The target is an AMMECR1 domain-containing protein from Strongyloidea, possibly a single domain of it: MTGGAASVDMAVFCFDVIAAAVNNHSDPPVPPSIPNDKFPLFVTWKKGSHRRLRGCIGTFSQLHLHTGLRDYAITSAFHDSRFDPVRKEEIPHLHCGVSLLIKFESAHDYMDWTIGMHGIRIHFMDGSIRRDAVYLPEVAYEQGWDHLETINNLIEKGGYRGRIDEGFRLSLQVTRFQSSKVMISYDEYMRYKRALK

The starting binder is a nanobody (VHH): DVQLVESGGGLVQPGGSLRLSCAASGDTSSIYGMGWYRQAPGKQRELVATIFSNGRARYADSVKGRFTISRDNAKNTVYLQMNSLRPEDTAVYYCNALAYINPAYGLSYWGQGTLVTVSS

Co-folded model of the target and the binder:
């Protein structure tokens, strides 16, 4: 399924990072249990019992986990311009999600991926303009799309406004990938911290 | 990828004005918002102003009434007009663009920064 796995330790570390930040403490050390391999990643903060989105920023760049988790825990909590910075008082109400993007592969064509398992990224030329677009793994499944519906919507998301026919779809450069996810609540984070003592 | 190029920083006396510009290029079709953060030495990076594709703007309380963000959609460029500048406005100003992958999942892009110094 995966060659790398998001872990509870990673989400715990993200909580430690933002807790230190709101208290103006020095950055916490990265736990040795977290390998420093490179992954694209996203850090998500959700708030309250209804788990409303509170911030979510990431990258498709390959980043070392130690710097990537620290940087994106901070960015998602404090520098997501859709939201005010997370306040100290909010932290007990948060949930932390870590998503690692894994198993990037060239697909043979726009049909060569599995709905519910793969995200897809396309690259194509629109005249002289290079365009790209991506859907994360959950999107097609949650929308109820088949492969054809997914690729047509993704082409449009990439900014293409011309005719989409089978020849065009077959010309796409398609990459498929998977995600490994973990989500913990503040209560789960605190139980983890108490178990370490 | 999105590239951001800032311009307009410099040295200015208290009470003066500057206008910052940030032009976006590359894969700009998914940009949802553009704006400015600043970072003074020893301080955390903070939002200054952002403008979203629907025309709404957000401002830090410390700059409301003095700074105005605007955009030129044809050029994918945002401007920050900074008036009544104070020494505490001294910082490196970073252009930021927020793009969507999915409704929830954002990508942030940053410029290299432009220094604004407000001093006698």
């Amino acid at each position: 399924m995966t060659g790398g796995a998001a872990s509870v330790d990673m989400a715990v570390f993200c909580f430690d990072v933002i807790a230190a930040a709101v208290n103006n403490h020095s950055d916490p050390p990265v736990p040795p249990s977290i390998p420093n391999d490179k992954f694209p990643l996203f850090v998500t903060w959700k708030k309250g019992s209804h788990r409303r989105l509170r911030g979510c920023i990431g990258t498709f760049s390959q980043l070392h986990l130690h710097t990537g988790l620290r940087d994106y825990a901070i960015t998602s909590a404090f520098h997501d311009s859709r939201f005010d910075p997370v306040r100290k008082e909010e932290i007990p109400h948060l949930h932390c999600g870590v998503s690692l993007l894994i198993k990037f592969e060239s697909a043979h064509d726009y049909m060569d991926w599995t709905i519910g398992m793969h995200g897809i990224r396309i690259h194509f030329m629109d005249g002289s303009i290079r365009r790209d677009a991506v859907y994360l793994p959950e999107v097609a499944y949650e929308q109820g799309w088949d492969h054809l519906e997914t690729i047509n919507n993704l082409i449009e998301k990439g900014g293409y406004r011309g005719r989409i026919d089978e020849g065009f779809r077959l010309s796409l450069q398609v990459t498929r990938f998977q995600s490994s996810k973990v989500m913990i609540s503040y209560d789960e984070y605190m139980r983890y911290k108490r178990a370490l003592k | 990828d999105v590239q951001l190029v800032e311009s307009g920083g410099g040295l200015v006396q208290p009470g003066g004005s500057l206008r910052l510009s940030c032009a976006a290029s590359g894969d700009t079709s998914s940009i949802y918002g553009m704006g400015w953060y600043r970072q003074a030495p020893g301080k955390q990076r903070e939002l200054v102003a952002t403008i979203f594709s629907n025309g709404r703007a957000r401002y830090a309380d410390s700059v409301k009434g003095r700074f105005t963000i605007s955009r030129d959609n044809a050029k994918n460029t945002v401007y920050l007009q900074m008036n009544s500048l104070r020494p505490e406005d001294t910082a490196v100003y970073y252009c930021n663009a927020l793009a969507y992958i999915n409704p929830a999942y954002g990508l942030s892009y940053w410029g290299q920064g432009t220094l604004v110094t407000v001093s006698s």

The site spans target strand residues F42, C56 to T59 and V134, nearby F60 and L136, a helix bearing Y72 and H79, and the loop from D80 to P85. Numbering is sequential along each chain, not an antibody scheme. All structures and binding effects here are computed, and only experiments could confirm them. Each trial edits the binder and is compared with the parent, the best design so far.

Q: What does S108A do in CDR3?

A: It ranks worse. Serine only grazes target I57 and G58, while alanine makes a backbone hydrogen bond with G58 and rests against target Y72. Elsewhere, binder contacts with target H79 and S81 are lost, which may offset those gains.

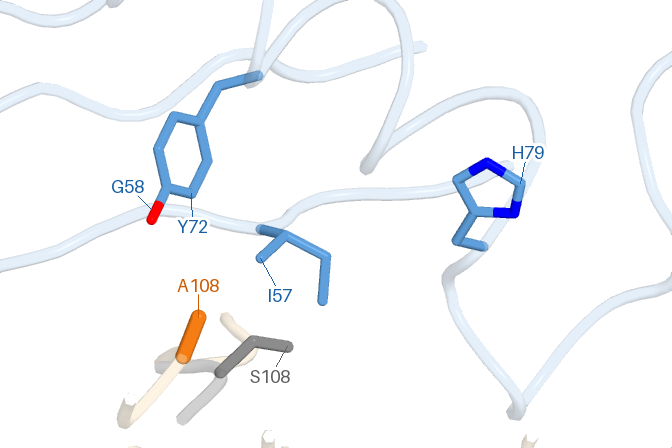
S108A near target I57, G58, Y72 and H79, with the old side chain gray, the new one orange and target residues blue. In every panel, a dashed line is a polar contact in that particular model; the description keeps to bonds found in a majority of the models.

Q: How does G106T fare in CDR3?

A: Predicted binding is reduced. Threonine keeps glycine's backbone hydrogen bonds with target C56 and G58 and adds contacts with target I57 and R82. However, binder P103 loses its bond to R82 and binder F52 leaves target S81, so the added bulk may disturb the fit.

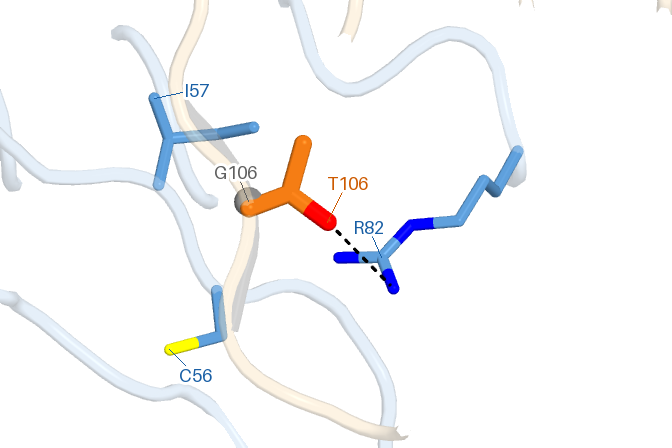
G106T with target C56, I57 and R82.

Q: What about A104H, also in CDR3?

A: It is predicted to be harmful. Both residues lie against target L53 and bond through their backbone to target R82. The larger ring finds no new partner, and the contacts leave the decline unexplained.

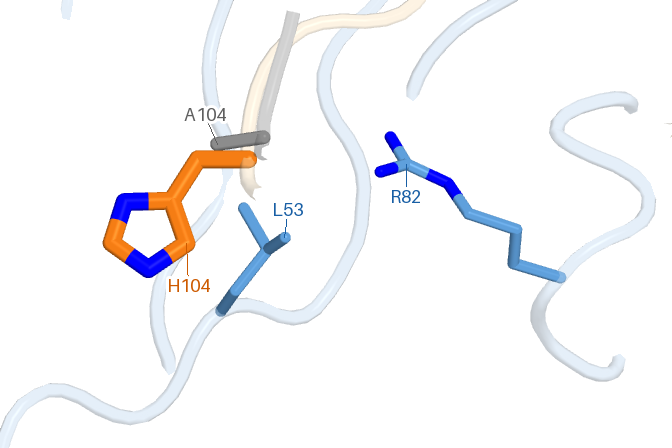
A104H with target L53 and R82.

Q: What follows from Y100E in CDR3?

A: It ranks far worse. Tyrosine lies against target R82, whereas the glutamate variant cannot be placed reliably. An acid might seem a natural partner for arginine, but the ring's broad surface probably matters more.

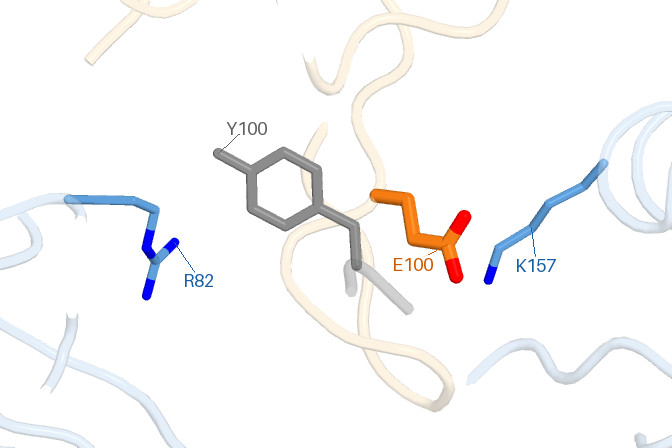
Y100E with target R82 and K157.

Q: How does L107R change things in CDR3?

A: Predicted binding is greatly reduced, with no dependable binding arrangement. Leucine nestles against target F42, T59 and F60, a largely nonpolar patch that is probably a poor home for a long, charged side chain.

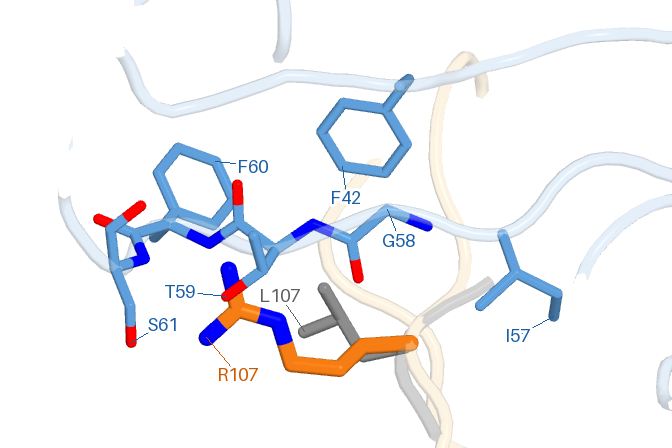
L107R laid onto the parent's pose, with target F42, F60 and neighbors.

Q: What happens with Y32N/L98R, in CDR1 and CDR3?

A: The pair ranks far worse, and its position on the target is uncertain. In the parent, Y32 brushes target R82 and L98 presses against it. A new arginine could repel R82, but this trial cannot separate the edits.

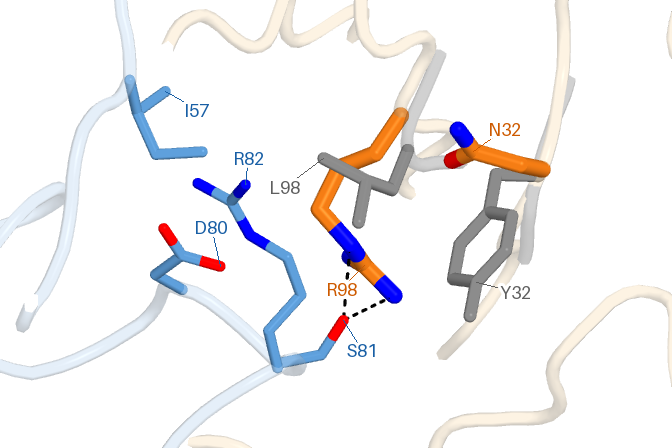
Y32N/L98R with target I57, D80, S81 and R82.

Q: And Y32N alone?

A: It is predicted to be very harmful, again leaving no reliable pose, so it could account for the pair's result by itself. Tyrosine's light touch on target R82 hardly explains this; the ring may also support the binder's own loops.

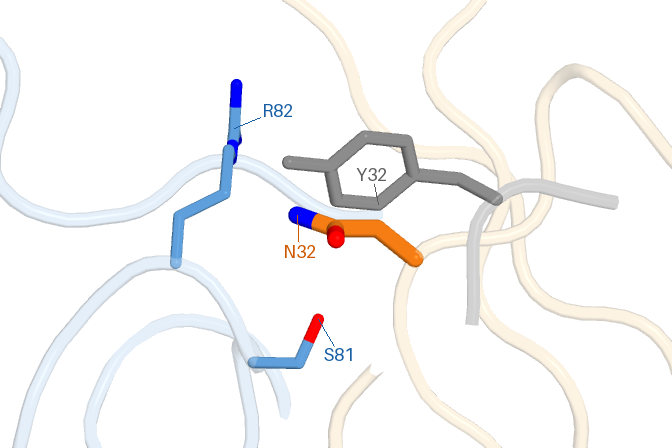
Y32N with target S81 and R82.

Q: Where does S108K lead?

A: It ranks far worse, and the complex cannot be modelled with confidence. Serine sits at the edge of target I57 and G58, where a long, charged lysine may not fit. Neither replacement matches serine.

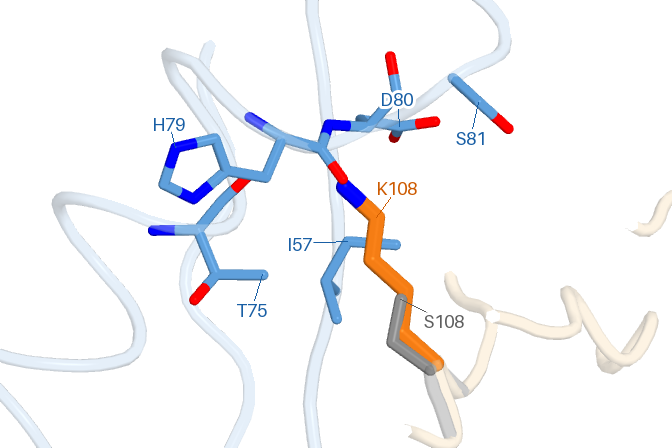
S108K laid onto the parent's pose, with target I57, T75, H79, D80 and S81.

Q: What does F52L/P103E do, in CDR2 and CDR3?

A: Predicted binding is improved, and this becomes the parent. Leucine keeps phenylalanine's contact with target S81, while glutamate only skims target R82, to which proline's backbone was bonded. Binder Y32 gains a hydrogen bond to target D80, and framework L47 meets target H79 as binder Y37 and R45 lose their bonds to it. The interface seems to resettle, but neither edit can be credited alone.

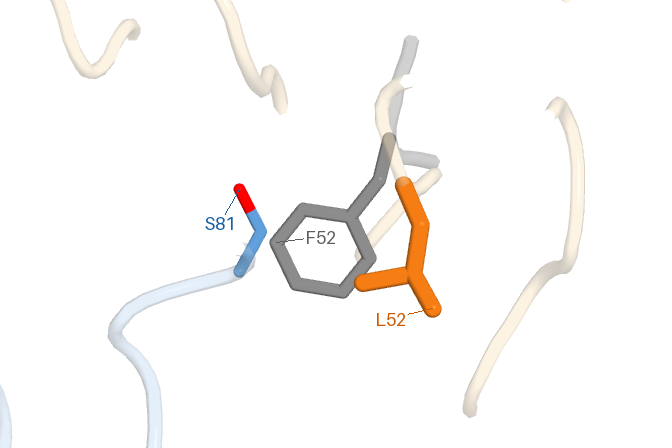
F52L beside target S81, with the old binder laid onto the new pose.

Q: How does Y105M fare in CDR3?

A: It ranks better and is carried forward. Methionine retains tyrosine's packing against target F42, C56 and L136 but gives up its contact with target E138, hydrogen bond included. A flexible, nonpolar chain may fit this hydrophobic surface more comfortably than a rigid ring.

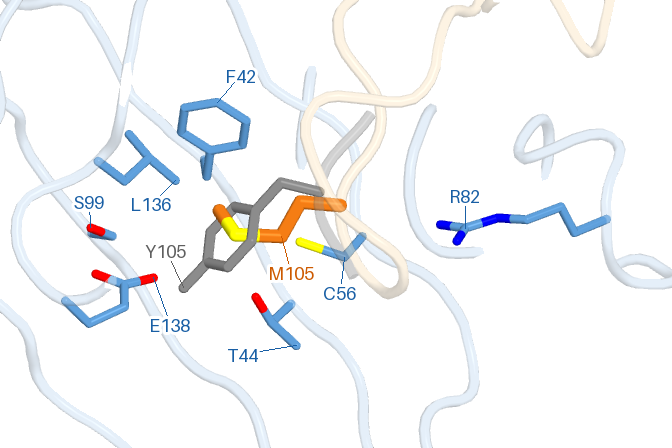
Y105M with target F42, C56, L136, E138 and neighbors.

Q: What does G106T do in this parent?

A: Predicted binding is sharply reduced. Once more, the backbone bonds with target C56 and G58 persist and threonine reaches target I57 and R82. The contacts do not show the cost, but the loop may rely on glycine's backbone freedom.

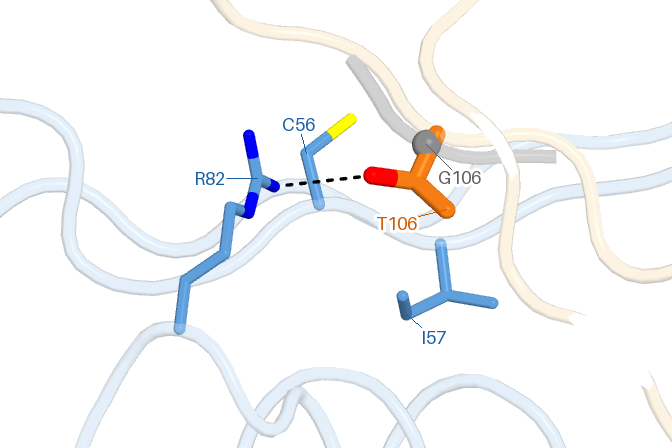
G106T with target C56, I57 and R82.

Q: What comes of I101L in CDR3?

A: It is predicted to be helpful and joins the parent. Leucine still contacts target F42, F60 and L136, though it loses isoleucine's contact with target V134. The two are the same size, so moving the branch away from the backbone presumably gives a better shape.

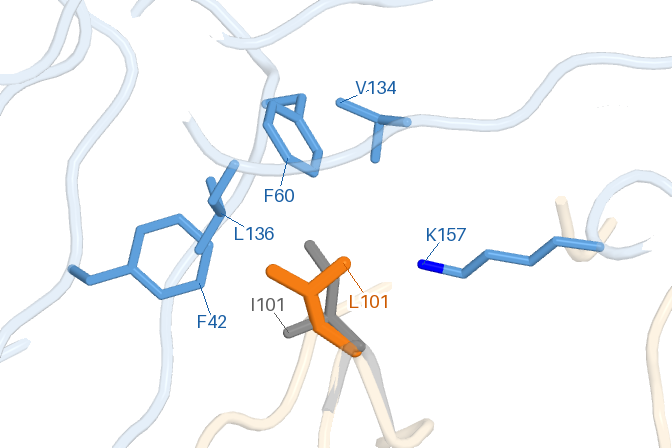
I101L with target F42, F60, V134, L136 and K157.

Q: And L101W at the same position?

A: It ranks far worse. Tryptophan keeps target F60 and L136 and reaches target V134, Y135 and K157, but loses target F42. Binder R58 also parts from target P85. The large ring probably cannot settle where leucine does.

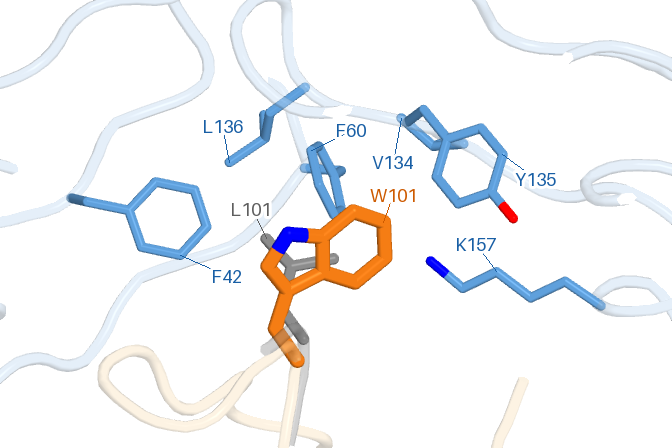
L101W with target F42, F60, V134, Y135, L136 and K157.

Q: What is the effect of L98I in CDR3?

A: Predicted binding is much reduced. In this parent, leucine spans target I57 and D80, while isoleucine touches only I57. Branching next to the backbone may shorten its useful reach.

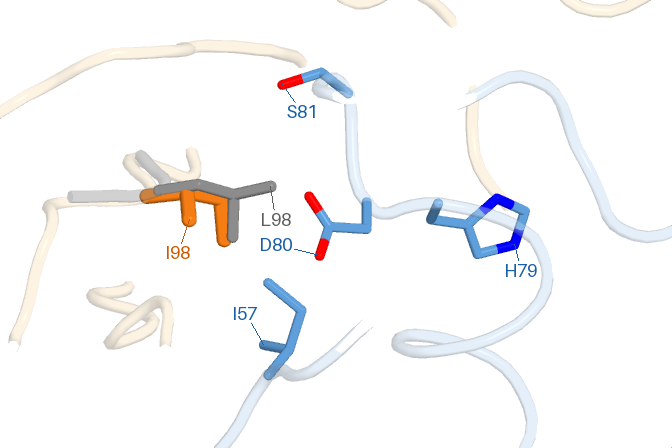
L98I with target I57, H79, D80 and S81.

Q: How does G33L/R58Y do, in CDR1 and CDR2?

A: It is predicted to be strongly harmful. Leucine presses on target S81, which glycine only grazed. Tyrosine finds no stable partner, giving up arginine's salt bridge with target D84 and contact with target P85. Binder W110 gains a bond to target Y72, but contacts with target H79, D80 and S81 disappear elsewhere. Crowding, the lost charge pair or both could be responsible.

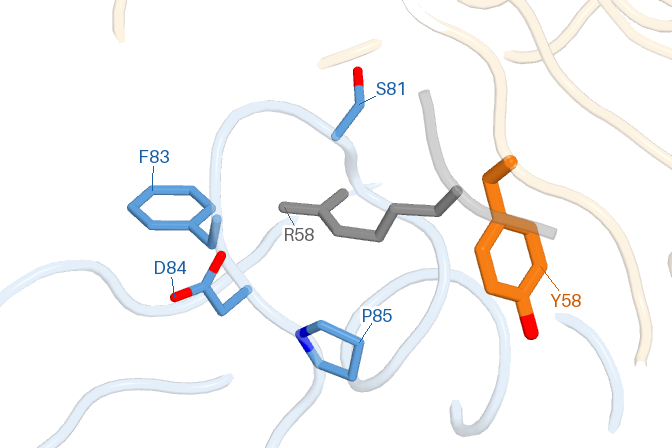
R58Y with target S81, F83, D84 and P85.

Q: What about Y32W/L98I?

A: It ranks far worse. Tryptophan stays against target R82 but lacks tyrosine's hydrogen bonds to it and to target D80. Isoleucine again loses D80, and binder L52, R58 and Y100 shed contacts with the same target loop. Since L98I alone is already very costly, tryptophan's share is unclear.

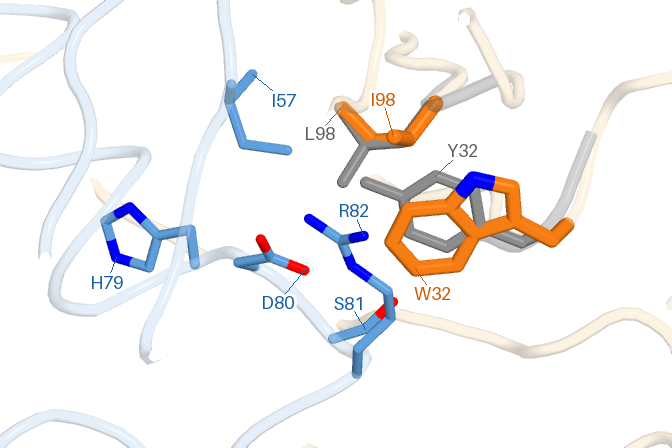
Y32W/L98I with target I57, H79, D80, S81 and R82.

Q: What does G106V do?

A: Predicted binding is greatly reduced. Valine preserves the backbone bonds with target C56 and G58 and leans on target I57 and R82, but binder L98 loses I57, and binder L52 and R58 lose target S81 and P85. As with threonine, a branched side chain seems to strain or crowd this spot.

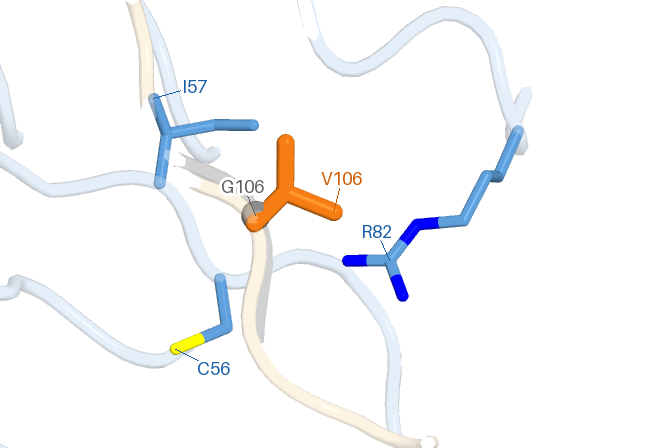
G106V with target C56, I57 and R82.

The best design overall carries F52L/I101L/P103E/Y105M and ranks far better than the start, with a confidently predicted interface: DVQLVESGGGLVQPGGSLRLSCAASGDTSSIYGMGWYRQAPGKQRELVATILSNGRARYADSVKGRFTISRDNAKNTVYLQMNSLRPEDTAVYYCNALAYLNEAMGLSYWGQGTLVTVSS

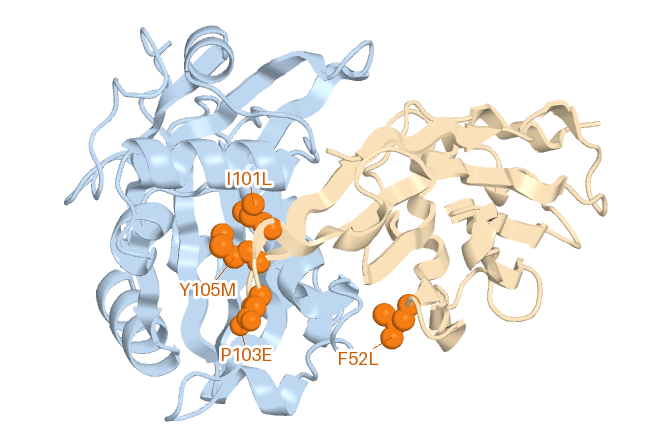
The final complex, with the target pale blue, the binder pale orange and the side chains that differ from the start as orange spheres.

The predictions favor medium-sized nonpolar side chains on the hydrophobic patch around target F42, F60 and L136, supplied by binder L101, M105 and L107. Beside them, binder G106 and S108 pair their backbones with the target strand at C56 and G58, and both are best left as they are.

Along target D80 to P85, the predictions favor tyrosines at binder 32 and 100 against R82, with the hydroxyl of Y32 available for hydrogen bonds, and leucine at 98 spanning target I57 and D80. Binder A104 is preferred to histidine, and L52 and E103 are supported only as a pair. In the final model, binder R56 and R58 form salt bridges with target D84, while framework Y37 and L47 cover target H79.

The changes to avoid are charge at binder 100, 107 or 108, a branched side chain at 106, tryptophan at 101, asparagine at 32 and isoleucine at 98. In these predictions, a well-fitting shape counts for more than extra contacts.